Substitutions in a minibinder against a DNA polymerase III chi subunit

The target was a DNA polymerase III subunit chi family protein from Sutterellaceae, possibly a single domain of it. Its site comprised a helical face with adjoining strands and loops.

Target sequence: MIQNIDYDKISVMSDLAFHTGVENRFKYACLAMRKAQRLNMSACVLLETDDELRRFDNMLWAFEPTSFIPHGRPNTPDMQRGGVALSTHAADLPGAELLVLLTHGAPIDTKALMERFPKIIDIVGRDDPELTEGRHRYVAYKRQGIEPTVVKRG

The starting design was a helical minibinder of 88 residues: SEEERMKAHAERKLRYYRLSVSDLKEALAYDATEEEKALMKKLIKLYEEYKRIVESGDIDFDAAERLEKQLDAIIDDLWDRVYERSNQ

The predicted pose of the binder on its target:
């Protein structure tokens, strides 16, 4: 009895879920991190700029007084007990079950991220400029040969 | 001035429509339905008229606004259709 793993099937196991109609991208991501914590799922967040990372970090810290979600940048004291890893550089992120994308454009090599993270969530705001940015990311994913699964939230 | 603000708005919308046509052509490239092809044809025609008005140098802002409503509606309709074929 010999089981052979089909590497083509393994390389296509990840899902990119494209959540549209969202009122506030950062708040939605905070809710996703809370859900991941409740499900004991490891999670990472990729952000566009250090300023946006700092703002998201502050928001996640203060999200709800009774919902402390451990988080921080990789290889810092804040992450000694584990938690959600935040970075502006995908290469710095540890392995995790979930990656949330809070970038403006699509990551240059989104397929490589899909090989590292079983589930990726992209969040699209319902109003401009986030609405238009999301449309551009959708096309960029298709250009990379990715078929996002659209989940309408608004 | 207010006229300068209205012109700047129109020029931003023109860039947005140009990118929207390009993105939608790519999003629909291999699987557009006949209705989607007809909507794209109409979108391109309206875009060309909007471009002509904005680039004229003496912009008819009422005409531009009427075209914006039609352009925005078709763009949103086409994106709804694109997303629906990718829906779970």
């Amino acid at each position: 009895m010999i089981q052979n793993i089909d590497y083509d099937k393994i390389s296509v196991m990840s899902d990119l879920a494209f959540h549209t109609g969202v009122e506030n991208r950062f708040k939605y991501a905070c809710l996703a991190m809370r859900k991941a914590q409740r499900l004991n799922m490891s999670a990472c967040v990729l952000l566009e700029t250090d300023d946006e990372l700092r703002r998201f970090d502050n928001m996640l810290w203060a999200f709800e007084p009774t919902s402390f979600i451990p988080h921080g940048r990789p290889n810092t004291p804040d992450m000694q007990r584990g938690g959600v890893a935040l970075s502006t550089h995908a290469a710095d992120l540890p392995g995790a079950e979930l990656l949330v994308l809070l970038t403006h454009g699509a990551p240059i090599d989104t397929k490589a991220l899909m090989e590292r993270f079983p589930k990726i969530i992209d969040i699209v705001g319902r109003d401009d400029p986030e609405l238009t940015e999301g449309r551009h990311r959708y096309v960029a994913y298709k250009r990379q040969g990715i078929e996002p699964t659209v989940v309408k939230r608004g | 001035s207010e006229e300068e603000r209205m012109k700047a708005h129109a020029e931003r919308k023109l860039r947005y429509y140009r990118l929207s046509v390009s993105d939608l052509k790519e999003a629909l490239a291999y699987d557009a339905t006949e209705e989607e092809k007809a909507l794209m044809k109409k979108l391109i025609k309206l875009y060309e008229e909007y471009k002509r008005i904005v680039e004229s140098g003496d912009i008819d802002f009422d005409a531009a606004e009427r075209l914006e409503k039609q352009l925005d509606a078709i763009i949103d309709d086409l994106w709804d259709r694109v997303y629906e074929r990718s829906n779970q």

Binder helices 1 and 3 met the target helix bearing Thr132, Arg135, His136, Tyr138, Val139 and Arg143, and helix 3 also reached strand residues Phe18, Thr20 and Val150. All structures and binding effects were computed, reflecting how a prediction model judged the interface, and none was measured.

Trial 1 was Y16L + S22A, both in helix 1. Binder Tyr16 had packed against target Thr132 and hydrogen-bonded to Arg135, while Ser22 had no lasting contact. The variant ranked far higher and became the working design. Leu16 lay against Asp128 and Thr132, and Ala22 stayed clear of the target. The pose shifted: binder Lys13 formed a salt bridge with Asp128, Asp23 packed against His136, and Ser86 traded its backbone hydrogen bond with Val150 for a bond to the Pro148 backbone. The smaller leucine may have let the helix settle, though neither substitution was tested alone.

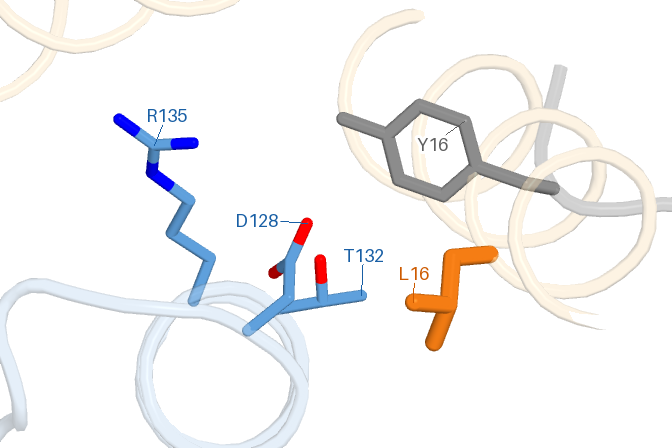
Y16L with target Asp128, Thr132 and Arg135, with the old side chain gray, the new one orange and target residues blue. Here and below, any dashes link polar atoms that lie close in one sampled model; the text goes by what most predictions agree on, which may be fewer bonds.

Trial 2 combined E26R + V82F. Glu26, in helix 1, had touched target Val139 and formed a salt bridge with Arg143; Val82, in helix 3, had rested on Tyr138. Predicted binding was much weaker. Both packing contacts survived, but Arg26 put a positive charge beside Arg143, probably turning attraction into repulsion. Binder Trp79 also lost Tyr138, and Ser86 lost its bond to Pro148.

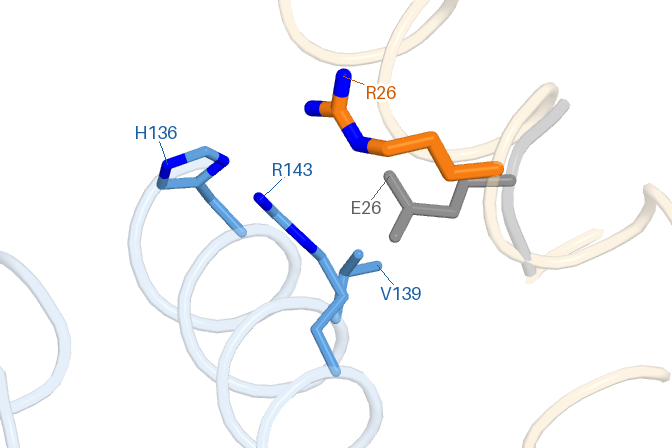
E26R with target His136, Val139 and Arg143.

Trial 3 introduced R12N + W79E. Arg12, in helix 1, had only grazed target Asp128, whereas Trp79, in helix 3, had covered Arg135, Tyr138 and Val139. This design ranked far lower and could not be placed reliably on the target. Replacing a broad ring with a small charged group seemed the likelier cause.

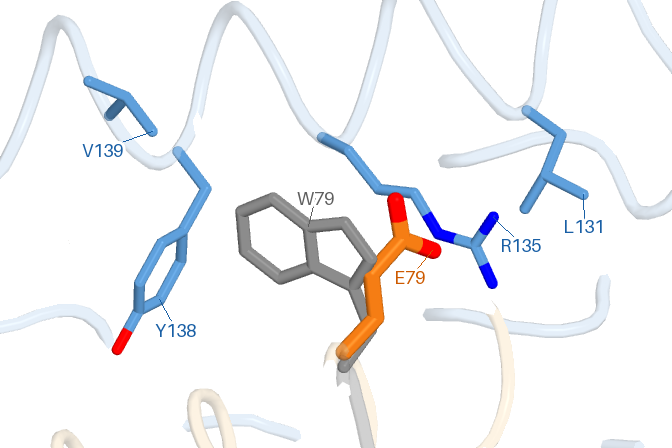
W79E laid onto the earlier design's pose, with target Leu131, Arg135, Tyr138 and Val139.

In trial 4, K13F + I75K, the old residues were Lys13, paired with target Asp128, and Ile75, which brushed Arg135 from helix 3. The variant was predicted to bind worse. Phe13 made no stable contact, and Lys75 sat near the like charge of Arg135; either could have contributed. Binder Leu19 gained contact with His136, while Trp79 lost Val139.

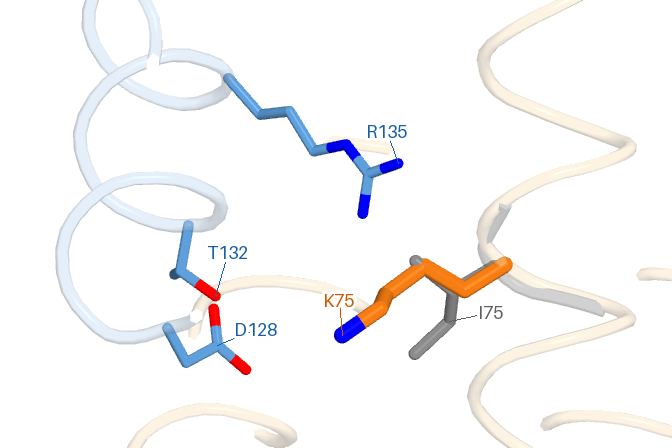
I75K with target Asp128, Thr132 and Arg135.

Trial 5 was R52A + W79F. Arg52, in helix 2, had no regular target contact, and Trp79 lay across target Arg135, Tyr138 and Val139. The pair ranked higher, and both substitutions entered the working design. Phe79 packed only on Arg135, Ala52 remained off the interface, and binder Leu19 met His136. A compact ring may have fitted more easily against the arginine, but the contacts did not clearly explain the gain.

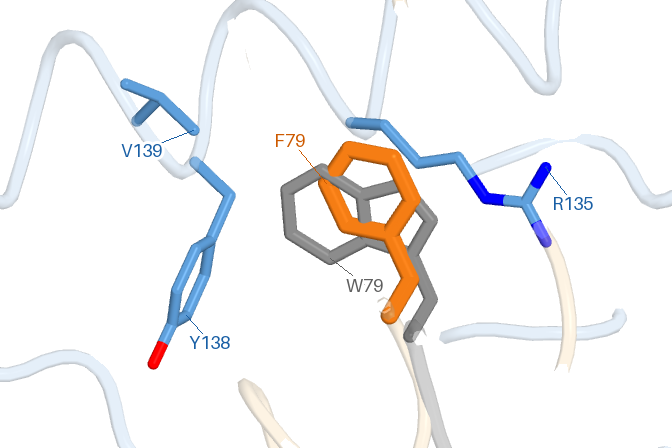
W79F with target Arg135, Tyr138 and Val139.

Trial 6 made F79Y + Y83W in helix 3. Phe79 had leaned on target Arg135, and Tyr83 had nestled among Phe18, Thr20, Tyr138 and Val150. The result ranked far lower. All these contacts persisted, and Trp83 even reached Arg135, so no lost contact accounted for the drop. The added hydroxyl or the bulkier ring may have fitted poorly.

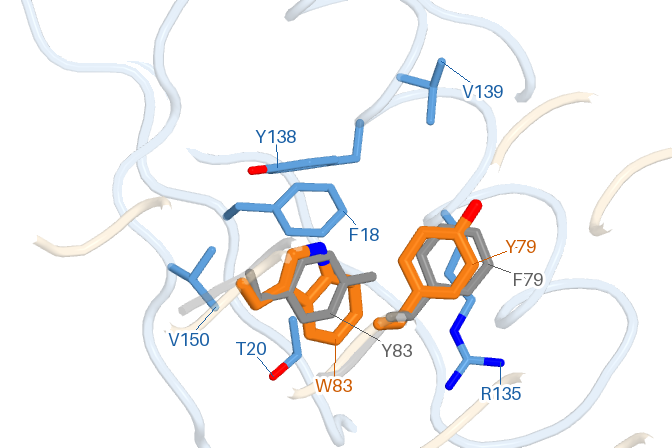
Y83W and F79Y with target Phe18, Thr20, Arg135, Tyr138, Val139 and Val150.

Trial 7 tested D23S alone. From helix 1, Asp23 had hydrogen-bonded to target His136 and packed against it and Val139. The design was predicted to bind more weakly. Ser23 hardly reached either residue, suggesting that the length and hydrogen bonding of aspartate mattered here.

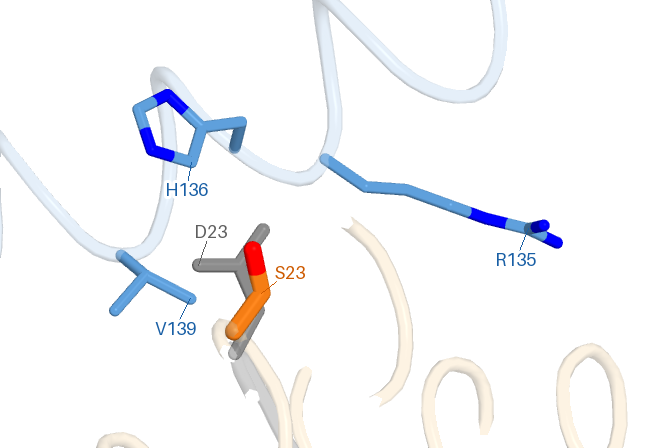
D23S with target Arg135, His136 and Val139.

Trial 8 was L16Y + D76P. Leu16 had been in contact with target Asp128, Pro129 and Thr132, and Asp76, in helix 3, had formed a salt bridge with Arg135. The variant ranked far lower, with no dependable binding pose. Tyrosine had been accommodated in the starting design, so suspicion fell more on proline, which removes the charge and tends to disrupt helices.

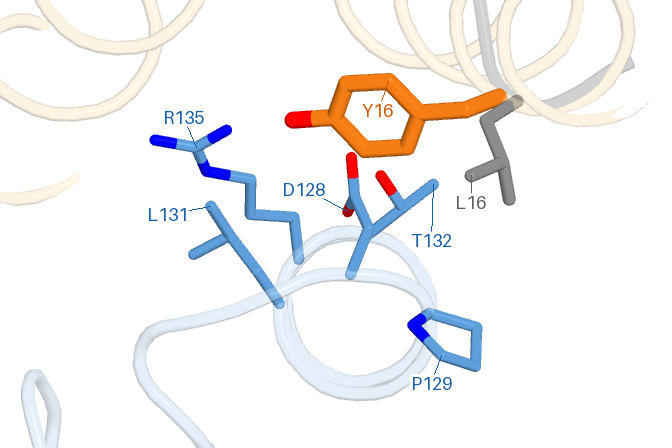
L16Y laid onto the earlier design's pose, with target Asp128, Pro129, Leu131, Thr132 and Arg135.

Trial 9, D23K + I75Y, replaced the aspartate bonded to target His136 and the isoleucine skimming Arg135. It was predicted to bind much worse, and its placement was uncertain. Lysine probably suited a surface flanked by Arg135 and Arg143 poorly, although the larger residue at 75 could have shared the blame.

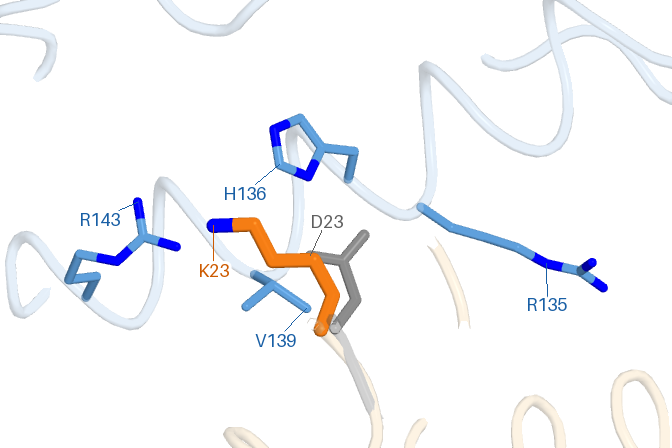
D23K laid onto the earlier design's pose, with target Arg135, His136, Val139 and Arg143.

Trial 10 paired I75E + N87Y. Ile75 had lightly touched target Arg135, and Asn87, late in helix 3, had hydrogen-bonded to the Val150 backbone. The design ranked lower. Yet Glu75 formed a salt bridge with Arg135, and Tyr87 kept the backbone bond while adding packing on Val150. The contacts left the decline unexplained; a new salt bridge evidently did not guarantee improvement.

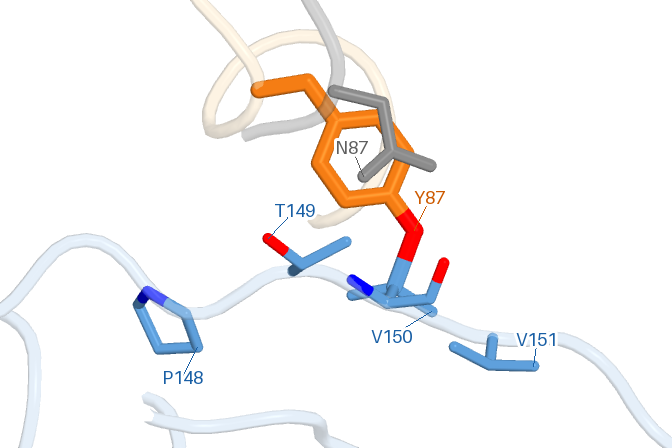
N87Y with target Pro148, Thr149, Val150 and Val151.

Trial 11 was D23M + N87V, at the binder residues hydrogen-bonded to target His136 and the Val150 backbone, respectively. Predicted binding weakened greatly. Met23 packed against Arg135, His136 and Val139, and Val87 against Val150, but both hydrogen bonds were gone. Nonpolar contact apparently could not stand in for them.

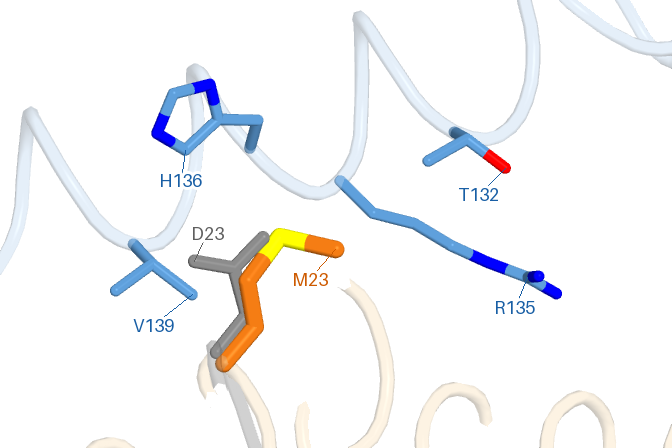
D23M with target Thr132, Arg135, His136 and Val139.

Trial 12 applied D23F + F79E. Asp23 had engaged target His136 and Val139, and Phe79 had rested on Arg135. The variant ranked far lower and yielded no trustworthy pose. As with earlier variants at these positions, losing the carboxylate at 23 or the ring at 79 was a plausible cause.

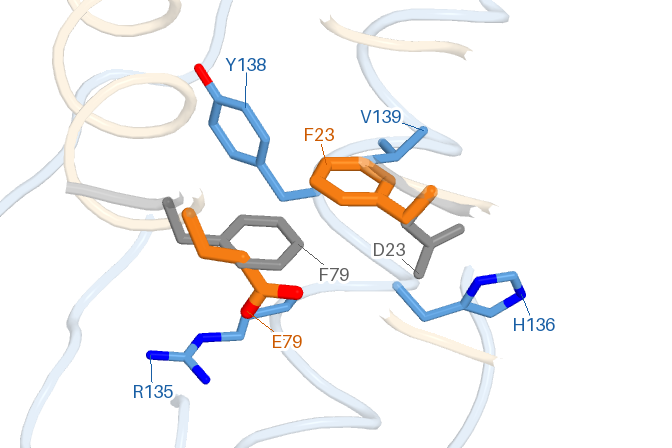
D23F and F79E laid onto the earlier design's pose, with target Arg135, His136, Tyr138 and Val139.

Trial 13 made D62E, at a helix 3 residue without sustained target contact. The ranking was essentially unchanged, and the working design was retained. Glu62 also stayed off the target, as might be expected of a distant substitution that preserved charge.

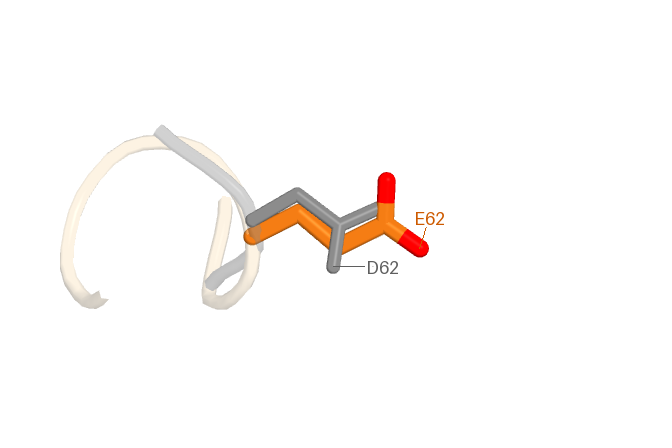
D62E, with no target residue near enough to be drawn.

Trial 14 tested R12E. By this stage, binder Arg12 had no persistent contact with the target. The variant was predicted to bind better and became the working design. Glu12 only brushed target Pro129, too little to explain the gain. A more negative binder may have suited the arginine-bearing helix, although acidic Asp128 was also nearby.

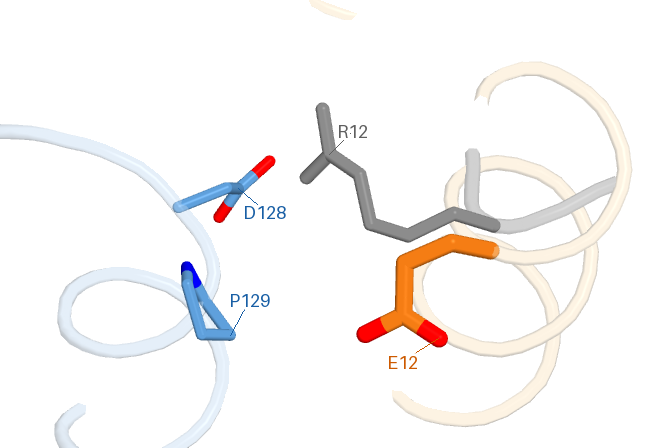
R12E with target Asp128 and Pro129.

Trial 15 was F79M + V82R. Phe79 had packed on target Arg135 and Val82 on Tyr138. This design ranked far lower. Met79 still touched Arg135, but Arg82 scarcely met Tyr138, and binder Glu26 lost its contact with Val139. Giving up the ring, or bringing another positive charge to this face, could have been responsible.

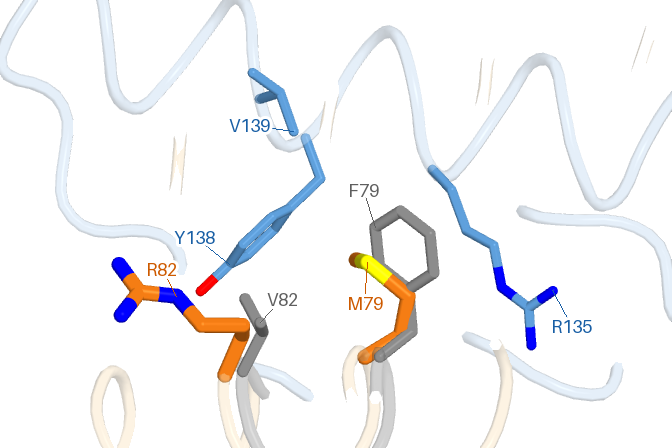
F79M and V82R with target Arg135, Tyr138 and Val139.

The best design came from trial 14 and carried R12E + Y16L + S22A + R52A + W79F. It ranked far higher than the start, with a confidently predicted interface.

Final sequence: SEEERMKAHAEEKLRLYRLSVADLKEALAYDATEEEKALMKKLIKLYEEYKAIVESGDIDFDAAERLEKQLDAIIDDLFDRVYERSNQ

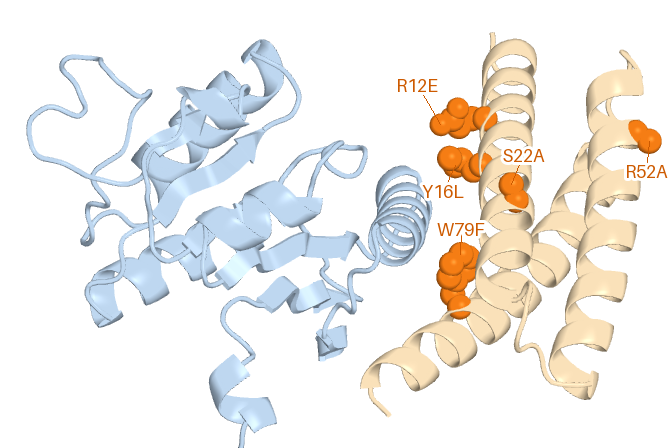
The final complex, with the target pale blue, the binder pale orange and the side chains that differ from the start as orange spheres.

The predictions favored a binder that met the target's charges with opposite ones: Glu26 for target Arg143, Asp76 for Arg135 and Lys13 for Asp128. Binder position 23 preferred aspartate, hydrogen-bonded to His136, and every variant replacing it ranked lower. Glutamate was preferred to arginine at peripheral position 12.

Packing in the favored design came from binder Leu16 on target Asp128, Pro129 and Thr132, Leu19 on Thr132 and His136, a plain phenyl ring at 79 on Arg135, and compact Val82 on Tyr138. Binder Tyr83 sat among Phe18, Thr20, Tyr138 and Val150, while the small polar Ser86 and Asn87 hydrogen-bonded to Tyr138 and the Val150 backbone. Most of these positions were varied only in pairs or not at all, so their individual weights remained uncertain. The predictions argued against positive charges near the target's arginines, proline within helix 3, nonaromatic residues at 79, enlarging the rings at 79 and 83 together, and trading hydrogen bonds for nonpolar bulk.